The target was a bacterial tRNA-binding protein.

Target sequence: MAAQAPDPASPTPPPIAPVITIEDFARVSVRVGTVVDAQPFPEARKPAIRLWVDFGPPLGVRQSSAQLTVHYTPDRLIGRQVLAVVNLPPRRVAGFESQVLVLGLPDGNGDVVLLRPDFLVPNGGAMY

Starting minibinder sequence: DFERFLRRRGFNDEDVAQFLALVEAVEGRDTPEGWAEYRALRERVYRENPALYYAFFEFIAERNEERQ

Predicted complex (target, then binder):
Amino acid sequence: MAAQAPDPASPTPPPIAPVITIEDFARVSVRVGTVVDAQPFPEARKPAIRLWVDFGPPLGVRQSSAQLTVHYTPDRLIGRQVLAVVNLPPRRVAGFESQVLVLGLPDGNGDVVLLRPDFLVPNGGAMY
Amino acid sequence: DFERFLRRRGFNDEDVAQFLALVEAVEGRDTPEGWAEYRALRERVYRENPALYYAFFEFIAERNEERQ
Repeated sequence: MAAQAPDPASPTPPPIAPVITIEDFARVSVRVGTVVDAQPFPEARKPAIRLWVDFGPPLGVRQSSAQLTVHYTPDRLIGRQVLAVVNLPPRRVAGFESQVLVLGLPDGNGDVVLLRPDFLVPNGGAMY
Repeated sequence: DFERFLRRRGFNDEDVAQFLALVEAVEGRDTPEGWAEYRALRERVYRENPALYYAFFEFIAERNEERQ
């Protein structure tokens, strides 16, 4: 799964999805990891950055592609903690295997702002 | 200053040298050869000196916050 920006901002937020259970929520594995490398992705159709994110054992380093070029550069992403969904099927984007979905929110222009914990936490920590 | 950061954490002179190598490698990673060198060094440090590995990324994150 390529890391995807949220849908572009609209005048109103999207409708809330139907009610789920806590068990449904728990099926989505969201983990914190640290960006250990980031590279430009000129082959991607939309402007993107390739990320290598360390989630600690047993996952280790996973890679992702995300549309982050408005607010971020590769150098400034190194060391940053991010949140990602780690249990989606991988996707190929322009020959690059995107293994996790790095999470973000649209700003007022619909451009991606990344999620991170307020304080540093151990890699691999589960969101709950 | 990375030397002060490392001394507060009890790292020795060999660790300081390895940390400097990581700083140089991450900054040179924009070529294919530099990228391969950074990856290899990063993976080696994770394996052999994980405390230094985590300290390195904490340092880079703090530096990036200051540059904003």

All structures and binding effects described here were predicted by computation, not measured in a laboratory.

## Mutant 1

With binder Arg29 changed to Glu and Asn64 to Leu, one would have expected far weaker binding than for the starting design, the initial running best. Arg29, in a loop, had formed salt bridges with target Asp37 and Asp75, hydrogen-bonded to Ala38 and Gln39, and rested against Ile78. Asn64, in the fourth helix, had hydrogen-bonded to the backbone of target Asp75, Arg76 and Ile78. The mutant could not be placed reliably on the target. Glutamate would face like charges and leucine's side chain cannot hydrogen-bond, so either replacement could have been responsible.

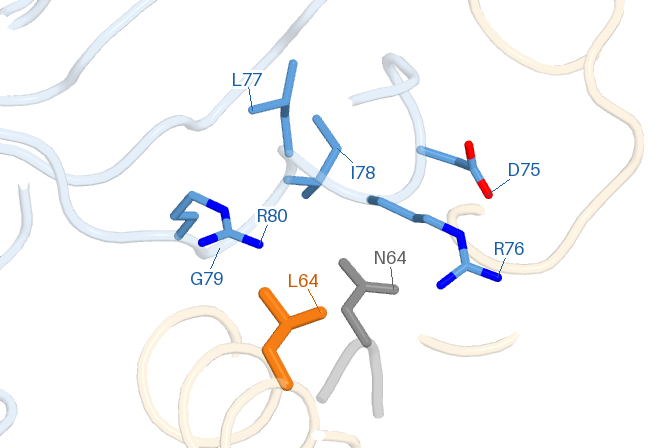
Asn64 to Leu near target Asp75, Arg76 and Ile78, with the old side chain gray, the new one orange and target residues blue. Dashes in these pictures mark polar contacts in a single prediction; the description keeps to bonds found in a majority of the models.

## Mutant 2

The binder's Trp35 to Phe mutant was predicted to bind the target better. Tryptophan, in the third helix, had hydrogen-bonded to target Asp37 and lain against Gln39 and Trp52. Phenylalanine gave up the hydrogen bond but fitted against all three strand residues. Apparently that bond was dispensable, and a smaller, nonpolar side chain sat more comfortably here. This mutant became the running best.

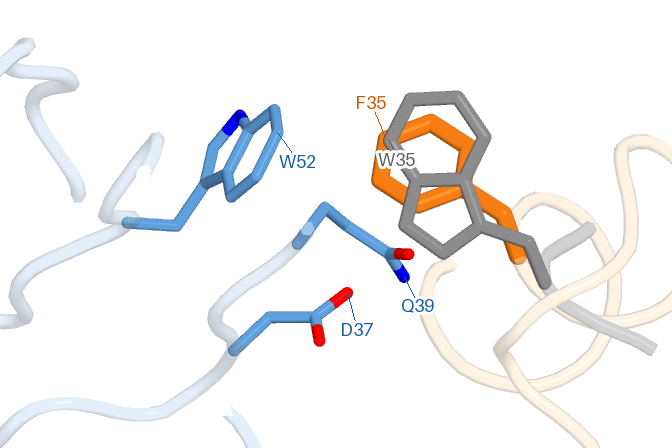
Trp35 to Phe beside target Asp37, Gln39 and Trp52.

## Mutant 3

When binder Asn12 was changed to Ser, modelled binding was about as strong as in the running best. Neither of these small polar residues made lasting contact with the target from this loop, and the replacement was not kept.

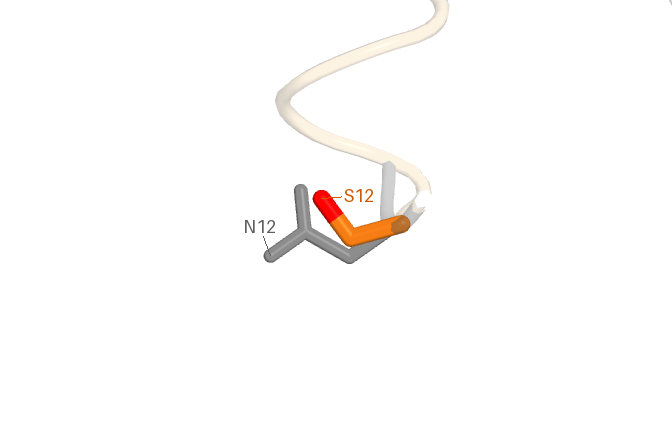
Asn12 to Ser, with no target residue close enough to draw.

## Mutant 4

Changing binder Tyr38 to Met was expected to weaken binding greatly. From the third helix, tyrosine had hydrogen-bonded to the backbone of target Val36 and pressed against Val36 and Asp37. Methionine, lacking both ring and hydroxyl, only grazed them, which probably explained the loss. Binder Arg67 also came near the like-charged target Arg76.

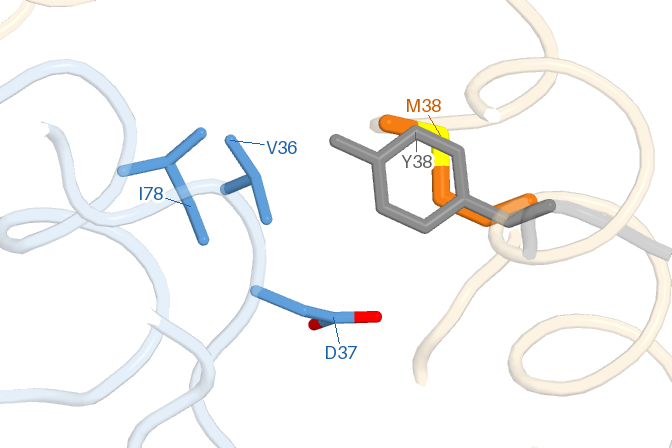
Tyr38 to Met beside target Val36, Asp37 and Ile78.

## Mutant 5

The binder's Glu65 to Tyr mutant bound far worse in the prediction. Glutamate, in the fourth helix, had formed a salt bridge with Arg116 in a target loop. With tyrosine, no dependable binding arrangement emerged, suggesting that a neutral ring could not stand in for the negative charge.

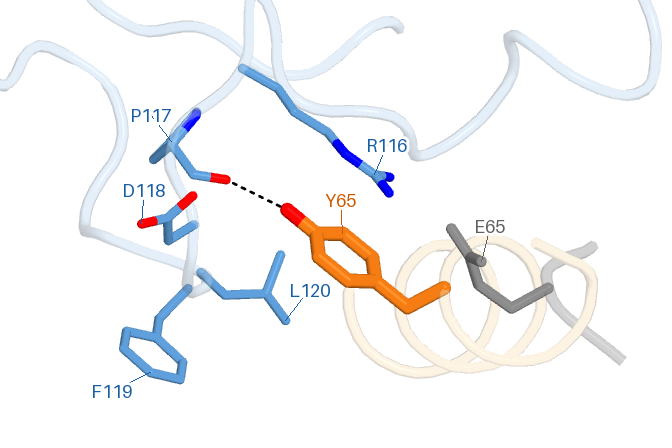
Glu65 to Tyr near target Arg116 and Leu120.

## Mutant 6

With binder Glu65 changed to Val, the computed association was far weaker than in the running best. The salt bridge to target Arg116 disappeared, and valine found no steady partner. Since a small neutral residue fared badly just as a large one had, lost charge was a likelier cause than crowding.

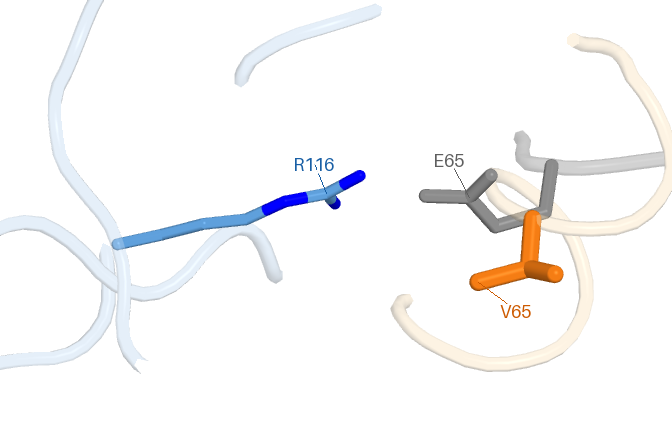
Glu65 to Val near target Arg116.

## Mutant 7

One would have expected the binder's Tyr46 to Arg mutant to bind about as tightly as the running best. Tyrosine, in the third helix, had only brushed target Pro57, whereas arginine lay against target Asp54 and formed a salt bridge with it. The cost of shedding water and immobilizing a flexible side chain may have offset the attraction. Tyr46 was retained.

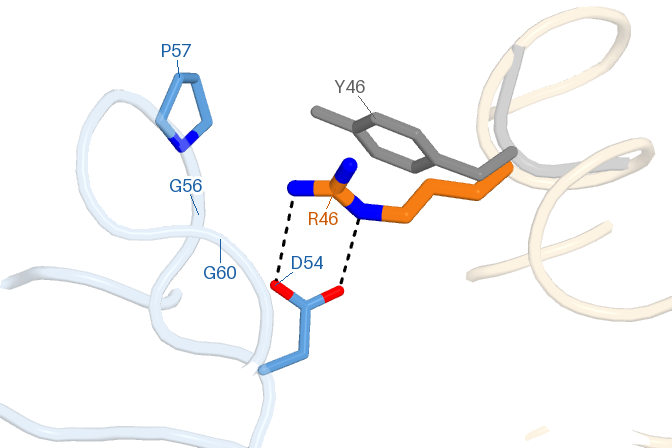
Tyr46 to Arg near target Asp54 and Pro57.

## Mutant 8

The mutant combining binder Arg42 to Val and Tyr46 to Leu was predicted to bind worse. Valine preserved arginine's contact from the third helix to target Val36, while leucine lightly touched target Asp54, Gly56 and Asn123. Elsewhere, binder Arg39 gained a backbone hydrogen bond and close contact with target Val61. Binder Arg29 settled against target Asp37 but lost its salt bridge to Asp75 and its hydrogen bonds to Ala38 and Gln39. The replacements may therefore have shifted the binder at the expense of a neighboring anchor.

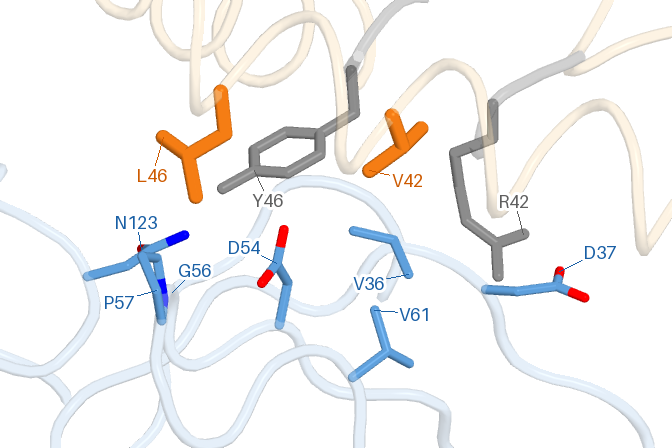
Arg42 to Val and Tyr46 to Leu near target Val36, Asp54, Gly56 and Asn123.

## Mutant 9

With binder Arg29 changed to Asn and Glu58 to His, predicted binding was weaker than in the running best. Asparagine hydrogen-bonded to target Asp37 and kept the backbone link to Gln39, but lost both salt bridges and the contacts with Ala38 and Ile78. Histidine, in the fourth helix, met target Leu120 more fully than glutamate had. Binder Phe57 also left target Gly79, and binder Arg67 approached target Arg76. The missing salt bridges were a plausible cause, although the replacements were not separated.

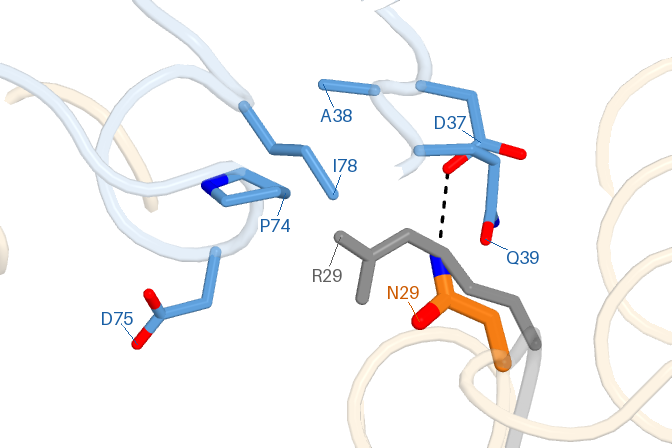
Arg29 to Asn near target Asp37, Gln39 and Asp75.

## Mutant 10

Changing binder Tyr46 to Ile was expected to leave binding about the same. The faint contact with target Pro57 vanished, and the backbone of binder Arg67 gained a hydrogen bond to target Arg76. Position 46 had now tolerated aromatic, charged and aliphatic residues, suggesting that it contributed little. The running best was unchanged.

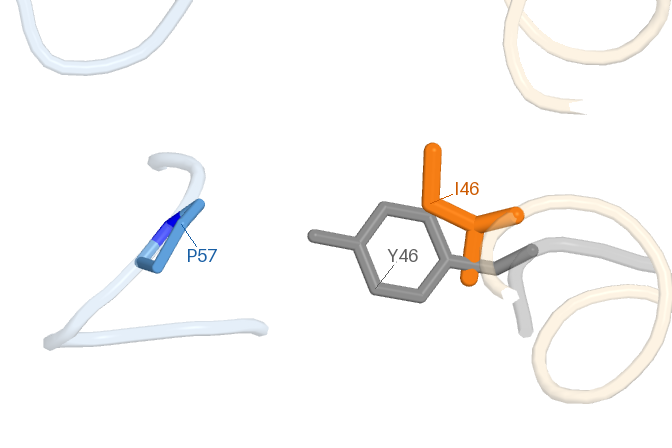
Tyr46 to Ile near target Pro57.

## Mutant 11

The mutant with binder Phe35 changed to Val and Phe57 to Ser bound far worse in the model. Phe35 had covered target Asp37, Gln39 and Trp52, while Phe57, in the fourth helix, had covered a largely nonpolar patch of target Thr34, Val36, Ile78 and Gly79. Without these rings, the binder's position was uncertain. Small, polar serine seemed poorly suited to that patch, but this mutant alone could not divide the blame.

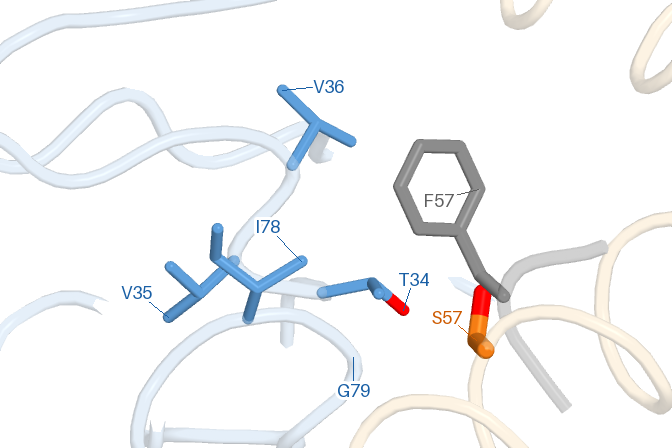
Phe57 to Ser near target Thr34, Val36, Ile78 and Gly79.

## Mutant 12

When binder Arg29 was changed to Tyr, the predicted interaction was far weaker than in the running best. No convincing complex replaced the one in which arginine had bridged target Asp37 and Asp75. Tyrosine can donate a hydrogen bond, but these acids apparently called for a positive charge.

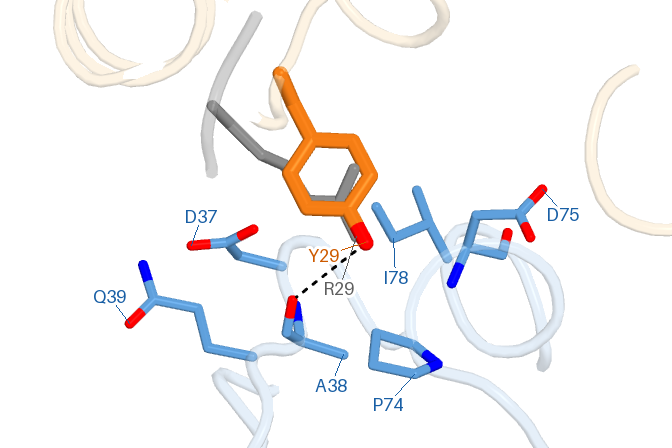
Arg29 to Tyr near target Asp37 and Asp75.

## Mutant 13

One would have expected the binder's Arg42 to Phe mutant to bind far more weakly. Arginine had simply leaned on target Val36, yet phenylalanine left the binding arrangement unresolved. That single contact did not explain so large a loss. Together with mutant 8, the result hinted that arginine's flexibility or charge mattered more than added hydrophobicity.

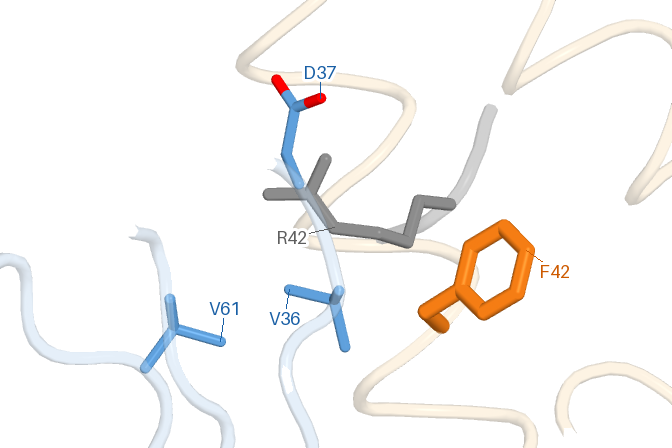
Arg42 to Phe near target Val36, Asp37 and Val61.

## Mutant 14

The binder's Phe35 to Val mutant was predicted to bind about as well as the running best. Valine only skimmed target Asp37 and Gln39 and no longer reached Trp52. Binder Arg29 lost its backbone hydrogen bond to target Gln39, while binder Arg67 gained one to target Arg76. Phe35 was kept, but its ring appeared nonessential, pointing to Phe57 to Ser as the likely main cause of the loss in mutant 11.

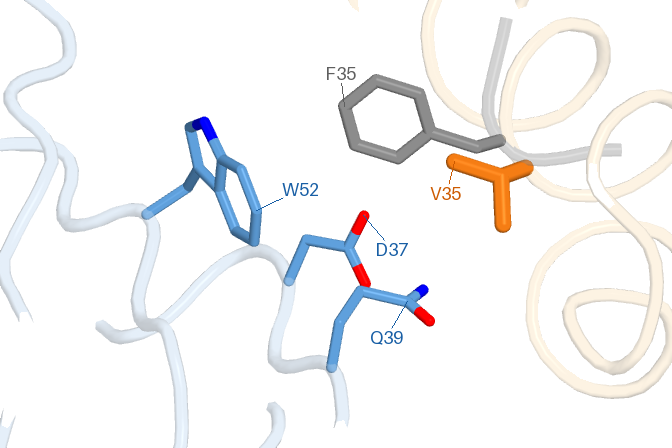
Phe35 to Val beside target Asp37, Gln39 and Trp52.

## Mutant 15

With binder Arg29 changed to Phe, computed binding was far weaker than in the running best. Phenylalanine could supply neither the salt bridges to target Asp37 and Asp75 nor the side-chain hydrogen bond to Ala38, and the mutant had no trustworthy placement. As with tyrosine, bulk seemed no substitute for charge.

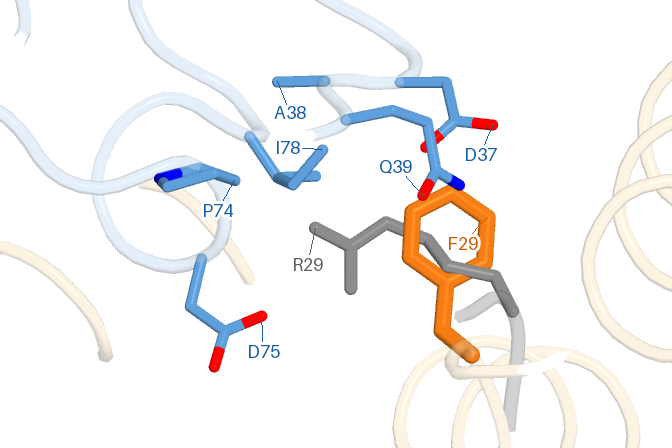
Arg29 to Phe, laid onto the earlier design's pose, near target Asp37, Ala38 and Asp75.

## Mutant 16

Changing binder Ala61 to Gly and Glu65 to Asp was expected to tighten binding. In the fourth helix, alanine had rested on target Gly79, whereas glycine only lightly touched Ile78 and Gly79. Aspartate maintained the salt bridge to target Arg116. Binder Arg67 again lay near target Arg76, so that repulsion was evidently tolerable. The shorter residues may have let the helix settle more favorably, but the contacts did not account for the gain, and neither replacement was tested alone. Both were carried into the new running best.

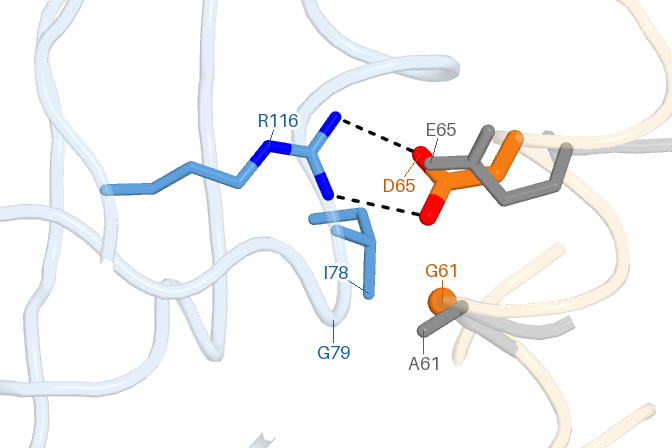
Ala61 to Gly and Glu65 to Asp near target Ile78, Gly79 and Arg116.

## Mutant 17

The mutant combining binder Asn12 to Ser and Ala21 to Ser bound about as well in the prediction. Neither the loop position nor position 21, in the second helix, engaged the target consistently before or after replacement. Neither serine was retained.

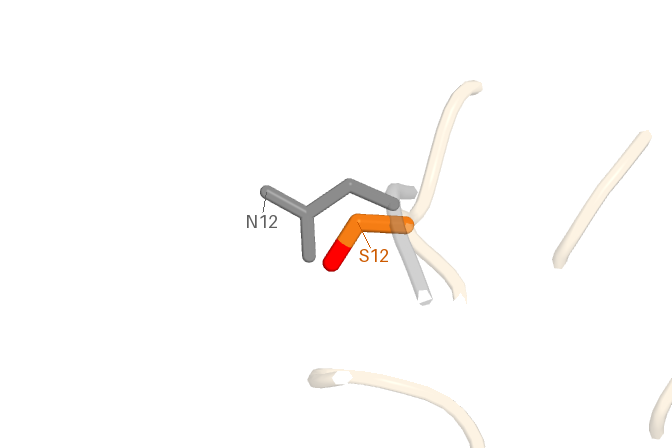
Asn12 to Ser, with no target residue near enough to show.

## Mutant 18

With binder Tyr38 changed to His and Phe57 to Asn, modelled binding was far weaker than in the running best. Both original rings had rested on target Val36, and the mutant could not be positioned with confidence. Histidine was probably too short to reproduce tyrosine's backbone hydrogen bond, and asparagine too polar for the patch around target Val36 and Ile78. Their separate effects remained unknown.

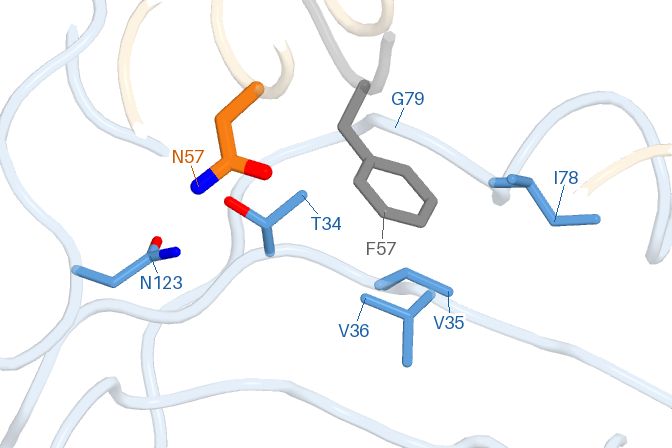
Phe57 to Asn near target Thr34, Val36, Ile78 and Gly79.

## The resulting design

The best design overall was mutant 16, carrying Trp35 to Phe, Ala61 to Gly and Glu65 to Asp. It was predicted to bind far better than the starting design, with a confidently modelled interface.

Final sequence: DFERFLRRRGFNDEDVAQFLALVEAVEGRDTPEGFAEYRALRERVYRENPALYYAFFEFIGERNDERQ

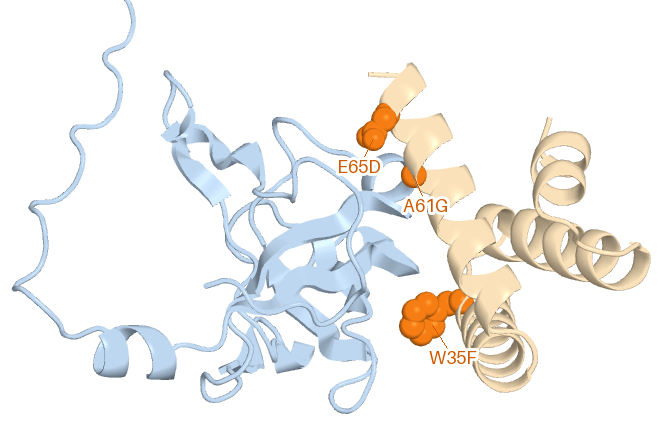
The whole final complex, with the target pale blue, the binder pale orange and side chains differing from the start as orange spheres.

## What the target favored

The predictions favored two charged anchors on the binder: Arg29 bridging target Asp37 and Asp75, and an acidic residue at position 65 facing target Arg116. They also favored Tyr38, hydrogen-bonded to the backbone of target Val36, and flexible Arg42 against the same residue. Evidence from paired replacements supported nonpolar Phe57 over target Val36 and Ile78 and, less clearly, polar Asn64 beside the backbone of target Asp75 and Ile78. Binder Tyr53, Glu58 and Ile60 added contacts with target Asp54, Leu120 and Ile78, respectively, but were never tested individually.

At binder position 35, a nonpolar residue smaller than tryptophan was preferred, with valine about matching phenylalanine. Gly61 was favored together with Asp65, while positions 12, 21 and 46 tolerated the replacements tried. The predictions argued against removing either anchoring charge, replacing Tyr38, putting phenylalanine at position 42, or exchanging Phe57 for a small polar residue.